The surface covered by this nanobody on its target, an ArsR family transcriptional regulator from Lactococcus, was a patch of helices and their connecting loops. The helices presented leucine, isoleucine, phenylalanine and methionine alongside several acidic residues, while the loops offered polar side chains and exposed backbone.

Target sequence: MIKLYFINHCYSSKRAREWLTSYNIPFTEINVAKDDLSTSDFLHILSLTENGIDDILLERSTMYKKYHHSFEESSLSEMISFLKRYRTVIRTPIIVDETKLLVGFTENRARKFLPRFHKNIYFDFMAENKAE

Starting nanobody: QVQLVESGGGVVQPGRSLRLSCAASGFTRHVFLEGWYRQAPGKQRELVASIILLDGRTNYADSVKGRFTISRDNSKNTMYLQMNSLKPEDTAVYYCAKAKGASSDAPNPYWGQGTQVTVSS

Predicted complex (target, then binder):
Amino acid sequence: MIKLYFINHCYSSKRAREWLTSYNIPFTEINVAKDDLSTSDFLHILSLTENGIDDILLERSTMYKKYHHSFEESSLSEMISFLKRYRTVIRTPIIVDETKLLVGFTENRARKFLPRFHKNIYFDFMAENKAE
Amino acid sequence: QVQLVESGGGVVQPGRSLRLSCAASGFTRHVFLEGWYRQAPGKQRELVASIILLDGRTNYADSVKGRFTISRDNSKNTMYLQMNSLKPEDTAVYYCAKAKGASSDAPNPYWGQGTQVTVSS
């Protein structure tokens, strides 16, 4: 099951929701600002990142700018506690399932979430066009 | 600068034990996954054991399950590999590694220099 971590008034989160809906992809939504964010949520997301928690930090946020110099000495657990307290430091949207992760939204990168049926149609179309 | 230094390797007889240590110096910001890898002559480097720092979950290669135990001491930023019931097949250079994330698409671990373990009569 795909999870969409979003915040209100975020254009990229809106685009991600609309894209998933347009392809009839089932998903659940988690409001990063209001919903409970468990350590289990972070464990799963981090297990799919290339650069760990750095991949989900919003560097332009006020709290990131204020505290980023002290992050060098922080443990992962301390950083997770920080993110749970200051939710605006979390980069959104986050689209995740059991094996795949996308932080931020572009349609090209989101294609990895398309059902196998849609992927097969795409390949068949390309094969037919080349034969002509 | 991140530096990982392995120690505890050596030459031992089959059935004996060794304990490897991996001490980290320098800043390793927000490490998610730590592990031990090994490389025997003429073979590819393979995962031996790993630990997720956040919850302590471990993973072991089938060839070492029940014999090897990975652990760490958070206060010393040190990781250990307890190797019991050693076999000649365990002969290899053992490397510690630390990674910020576990994505298979682009692993970017820090590596130690390796420590030799030789199991022979």
């Amino acid at each position: 099951m795909i999870k969409l971590y979003f915040i209100n008034h975020c254009y990229s989160s809106k685009r991600a929701r609309e894209w998933l809906t347009s392809y009839n992809i089932p998903f659940t939504e988690i409001n990063v600002a209001k919903d409970d964010l468990s350590t289990s949520d972070f464990l799963h997301i981090l297990s799919l990142t290339e650069n760990g928690i750095d991949d989900i930090l919003l560097e332009r946020s006020t709290m990131y700018k204020k505290y980023h110099h002290s992050f060098e000495e922080s443990s992962l657990s301390e950083m997770i506690s920080f993110l749970k307290r200051y939710r605006t430091v979390i980069r959104t949207p986050i689209i995740v399932d059991e094996t795949k992760l996308l932080v931020g939204f572009t349609e090209n990168r989101a294609r990895k979430f398309l059902p196998r049926f849609h992927k097969n149609i795409y390949f068949d179309f390309m094969a037919e066009n080349k034969a002509e | 600068q991140v530096q990982l230094v392995e120690s505890g390797g050596g030459v031992v007889q089959p059935g004996r034990s060794l304990r490897l240590s991996c001490a980290a110096s320098g800043f390793t910001r927000h490490v998610f996954l730590e592990g031990w890898y090994r490389q025997a002559p003429g073979k590819q480097r393979e995962l031996v054991a790993s630990i997720i720092l956040l919850d302590g979950r471990t993973n072991y290669a089938d060839s070492v399950k029940g014999r090897f135990t990975i652990s760490r001491d958070n206060s010393k930023n040190t990781m250990y590999l307890q190797m019991n019931s050693l076999k000649p097949e365990d002969t290899a250079v053992y490397y510690c590694a630390k990674a910020k994330g576990a994505s298979s698409d682009a692993p970017n671990p820090y590596w130690g220099q390796g420590t030799q373990v030789t199991v022979s009569s």

The structures were predicted, and each change in binding was judged by a computational model rather than by experiment. Residues are numbered sequentially along each chain, not by an antibody scheme.

All three of the binder's loops met the target in the starting design, which served as the first lead. In CDR1, Phe27, Arg29, His30 and Phe32 made contact. Leu54 and Asp55 of CDR2 lay against the helices, and CDR3 ran along the target loop from Thr49 to Gly52.

The replacement F32H, in CDR1, made the nanobody less likely to bind, by the model. Phe32 had rested against the target's Leu43, Leu46, Ser47 and Leu76. The variant could not be placed reliably, so its contacts were unknown, but a smaller, more polar ring probably suited those leucines poorly. Phe32 was kept.

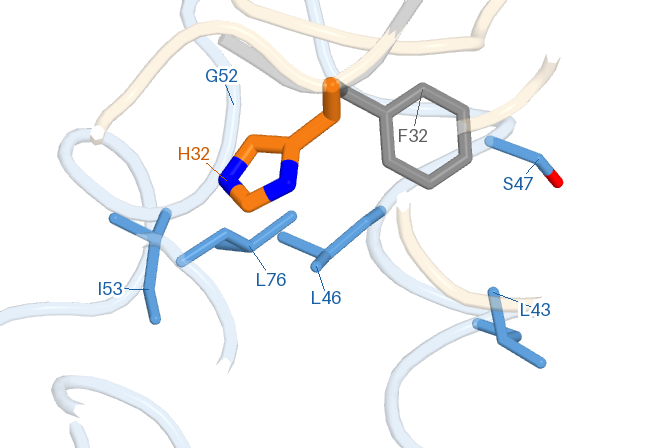
F32H laid onto the earlier pose near target Leu43, Leu46, Ser47 and Leu76, with the old side chain in gray, the new one in orange and target residues in blue. Only one of the repeated predictions is pictured each time, with dashes for its possible hydrogen bonds; the text follows the consensus of the predictions, so the two can differ.

With A102G, in CDR3, the model rated binding more likely. Ala102 had touched target Ser47 and shared a backbone hydrogen bond with target Thr49. Glycine gave up the first contact, kept the bond and added another to the backbone of target Leu46. Removing the methyl group may have let the main chain settle closer to the target. This variant became the current lead.

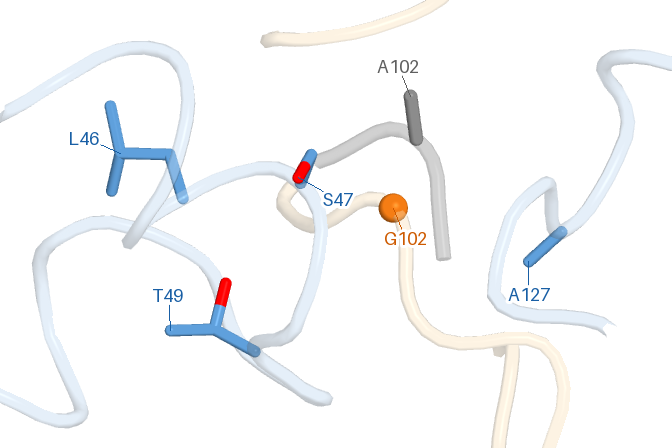
A102G with target Leu46, Ser47 and Thr49.

The CDR3 pair D105G/P107M left the binder far less likely to bind in the prediction. Neither original residue had held a steady contact in the current lead, and the variant gave no trustworthy pose, so contacts did not explain the drop. Adding a glycine and removing a proline could both loosen a loop, but their effects were not separated. Both were discarded.

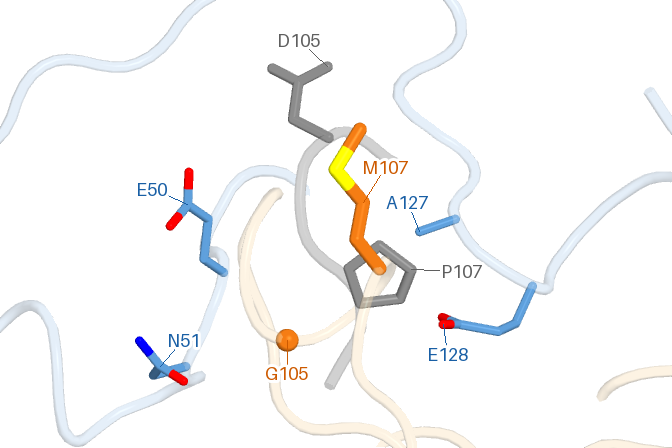
D105G/P107M laid onto the earlier pose, with target Glu50, Asn51, Ala127 and Glu128.

Predicted binding became far less likely with K100H, also in CDR3. Lys100 had lain against target Asn51, hydrogen-bonded through its backbone to Gly52 and formed a salt bridge with the target's Asp54. Histidine is shorter and mostly neutral, which may have mattered in this sequence background, though without a dependable pose the cause stayed uncertain. The current lead was unchanged.

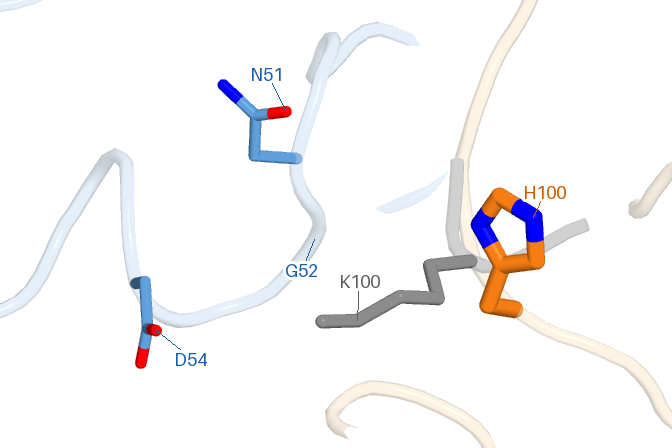
K100H beside target Asn51, Gly52 and Asp54.

S104L gave a variant that the model considered more likely to bind. Neither serine nor leucine at this CDR3 position touched the target consistently. The neighboring binder residue Ser103 even lost its backbone hydrogen bonds to target Ser47 and Thr49, along with its packing against Thr49. The contacts therefore did not account for the gain. Leu104 was carried forward.

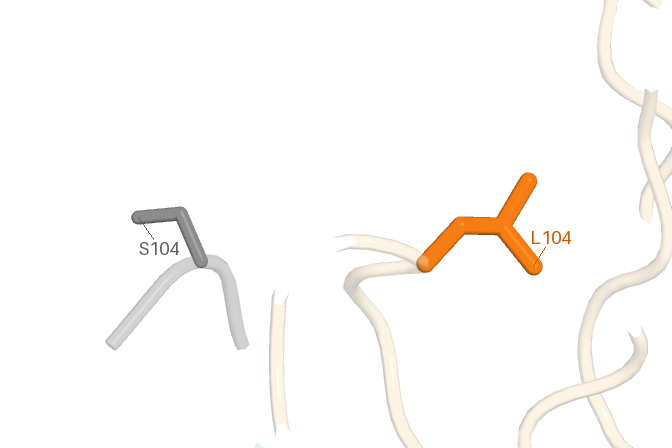
S104L, with the old binder laid onto the new pose and no target residue close enough to draw.

F32L lowered the modelled likelihood of binding. Leucine still reached the target's Leu46 and Leu76, but no longer met Leu43 or Ser47. Together with the histidine result, this suggested that the site needed a side chain both nonpolar and broad enough to span the patch. Phenylalanine stayed.

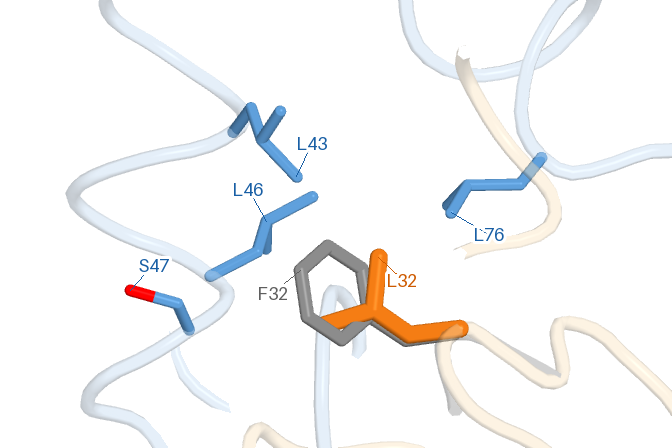
F32L among target Leu43, Leu46, Ser47 and Leu76.

After T28I, in CDR1, the nanobody was more likely to bind, according to the model. Position 28 had no steady contact before or after, but the binder's His30 gained a hydrogen bond to target Ser74 and packing against target Leu76. The replacement may have acted indirectly, by adjusting how the loop sat. It joined A102G and S104L in the current lead.

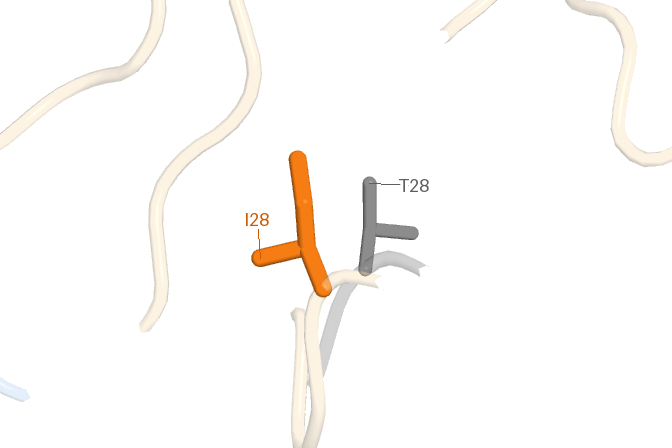
T28I, with no target residue near enough to be shown.

L53P/K100H, spanning CDR2 and CDR3, raised the predicted likelihood of binding. The binder's position 53 made no lasting contact as either leucine or proline. His100 only grazed target Asn51, Gly52 and Ile53, giving up the lysine's salt bridge and backbone hydrogen bond. In CDR1, however, Phe27 gained contact with target Ser74, Arg29 added a salt bridge to target Glu72, and His30 exchanged its hydrogen bond to Ser74 for one between the two backbones. The binder's Leu54 lost touch with target Ile80.

K100H had fared badly alone, so its effect apparently depended on context. Proline may have reshaped CDR2, but it was never tried separately, and the lead had also acquired Leu104 and Ile28 in the meantime. Neither replacement could take sole credit, and both were carried forward.

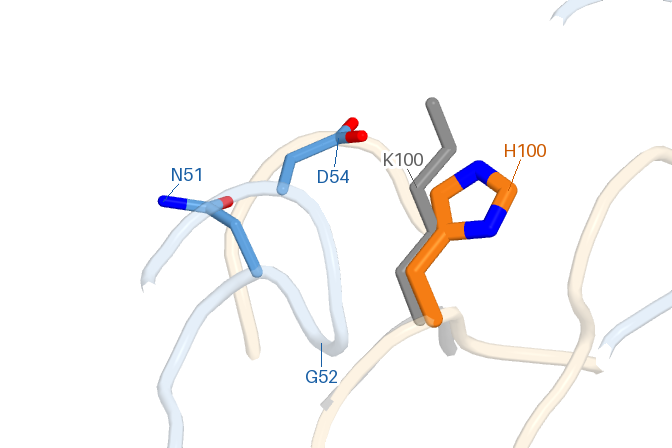
K100H from the L53P/K100H variant, with target Asn51, Gly52 and Asp54.

H30F left the nanobody about as likely to bind, by the model. His30 had nestled against the target's Ile53, Ser74, Leu76 and Met79, with hydrogen bonds to the backbones of Phe71 and Ser74. Phenylalanine kept the Ser74 bond, lost the Phe71 bond and traded contact with Leu76 for packing against target Asp54 and Phe71. The binder's Leu54 also lost Leu76. The new packing plausibly offset these losses, and histidine was retained.

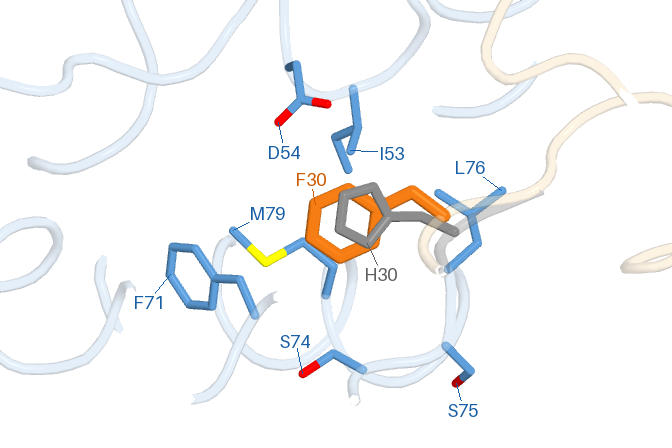
H30F with target Ile53, Asp54, Phe71, Ser74, Leu76 and Met79.

The model saw little difference with R57I, in CDR2. Arg57 had only brushed target Leu43, and isoleucine made no steady contact, so this peripheral position seemed to contribute little either way. The replacement was not adopted.

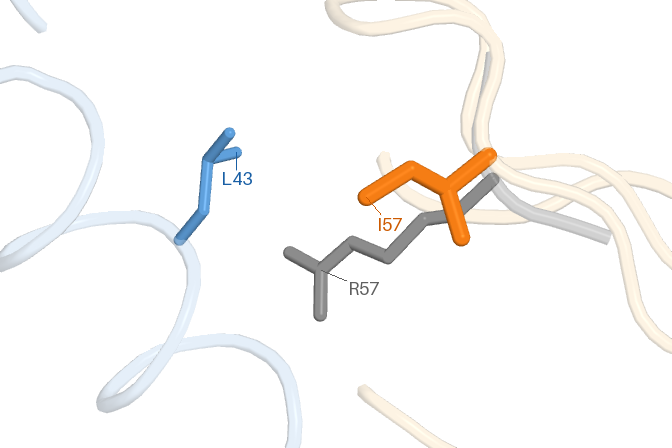
R57I near target Leu43.

The R29Y variant was predicted to be less likely to bind. Arg29 had formed salt bridges with both Asp54 and Glu72 of the target, whereas tyrosine merely leaned on Glu72. Binder Phe27 also lost target Glu73, binder Leu54 lost target Leu76, and His30 changed how it bonded to the Ser74 backbone. Removing a positive charge from between two acidic residues was the likeliest cause. Arg29 remained.

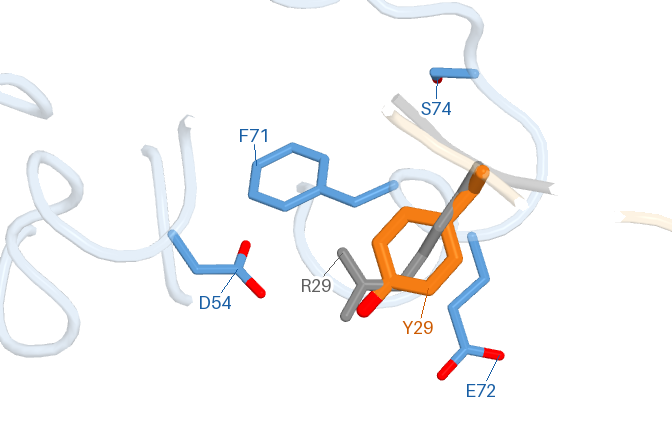
R29Y with target Asp54, Phe71, Glu72 and Ser74.

H30R made binding less likely in the model. Arginine formed a salt bridge with target Asp54 and touched Ser75 and Met79, but it lost histidine's hydrogen bonds and its packing against target Ile53, Ser74 and Leu76. Binder Phe27 lost Ser74 as well. A new charge pair apparently could not make up for a ring seated in this largely nonpolar site, and the variant was set aside.

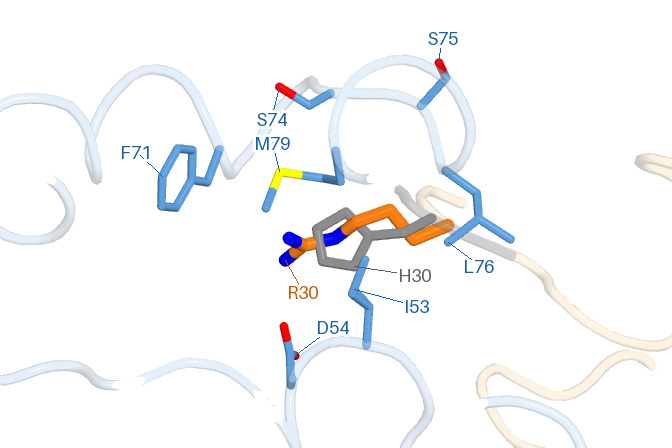
H30R with target Ile53, Asp54, Ser74, Ser75, Leu76 and Met79.

With H30Y, the computed likelihood of binding fell. Tyrosine kept histidine's packing partners and the bond to the target's Phe71 backbone, and added Ser75, but the backbone bond with Ser74 disappeared. Although binder His100 gained contact with target Asn51, Phe27 lost target Ser74, Arg29 lost its salt bridge to target Glu72, and Leu54 lost target Leu76. Since phenylalanine had been tolerated, the extra hydroxyl may have nudged the surrounding interface out of position. His30 stayed in the current lead.

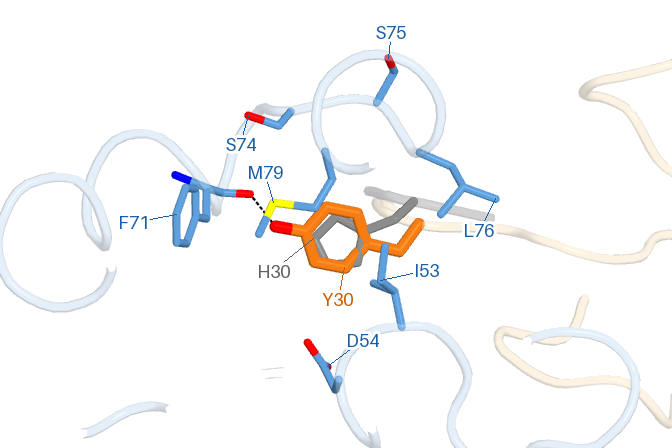
H30Y with target Ile53, Phe71, Ser74, Ser75, Leu76 and Met79.

P107N, in CDR3, was about as likely to bind as the current lead, by the model. Pro107 by then rested against target Glu50, and asparagine instead hydrogen-bonded to that residue's backbone. One modest contact seemed to substitute for another, and proline was kept.

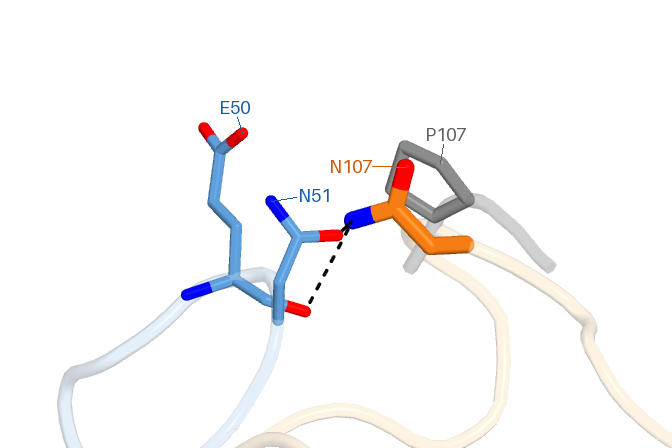
P107N beside target Glu50 and Asn51.

S103R/A106S left the predicted likelihood of binding essentially unchanged. In CDR3, position 103 had no steady contact as serine or arginine, while Ser106 only skimmed target Glu50, against which alanine had packed. These small differences suggested a tolerant edge of the interface. Neither replacement was retained.

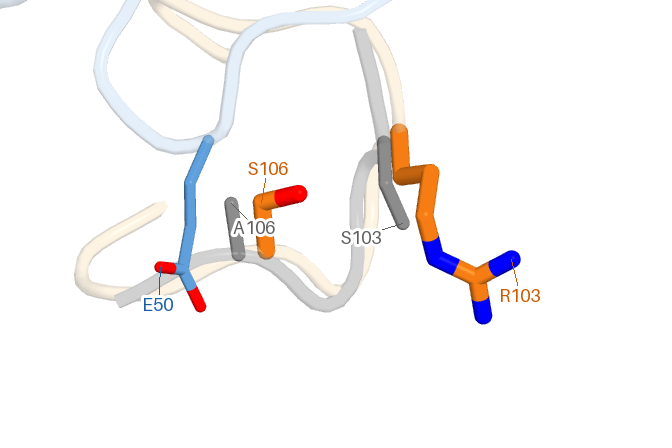
S103R/A106S with target Glu50.

The best design overall carried T28I/L53P/K100H/A102G/S104L. By the model, it was far more likely to bind than the starting nanobody, and its interface was predicted with confidence.

Final sequence: QVQLVESGGGVVQPGRSLRLSCAASGFIRHVFLEGWYRQAPGKQRELVASIIPLDGRTNYADSVKGRFTISRDNSKNTMYLQMNSLKPEDTAVYYCAKAHGGSLDAPNPYWGQGTQVTVSS

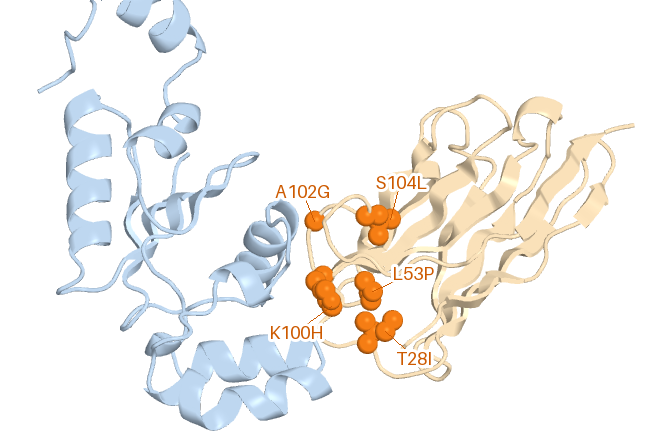
The whole final complex, with the target in pale blue, the binder in pale orange and the side chains that differ from the start as orange spheres.

The predictions favored a binder anchored by CDR1. Position 32 did best with a broad, nonpolar ring across the target's Leu43, Leu46 and Leu76, and position 29 with arginine bridging target Asp54 and Glu72. Position 30 suited histidine or phenylalanine, lying against target Ile53 and Met79 while bonding backbone to backbone with Ser74. In CDR3, glycine was preferred at 102, where the main chain bonded to target Leu46 and Thr49. The binder's Phe27, Leu54 and Asp55 added packing, but were never varied.

Ile28, Leu104 and the Pro53/His100 pair were also favored despite little direct contact, while binder positions 57, 103, 106 and 107 tolerated some change. The model argued against histidine or leucine at 32, tyrosine at 29, arginine or tyrosine at 30, the D105G/P107M pair, and His100 without the other replacements that accompanied it in the final design.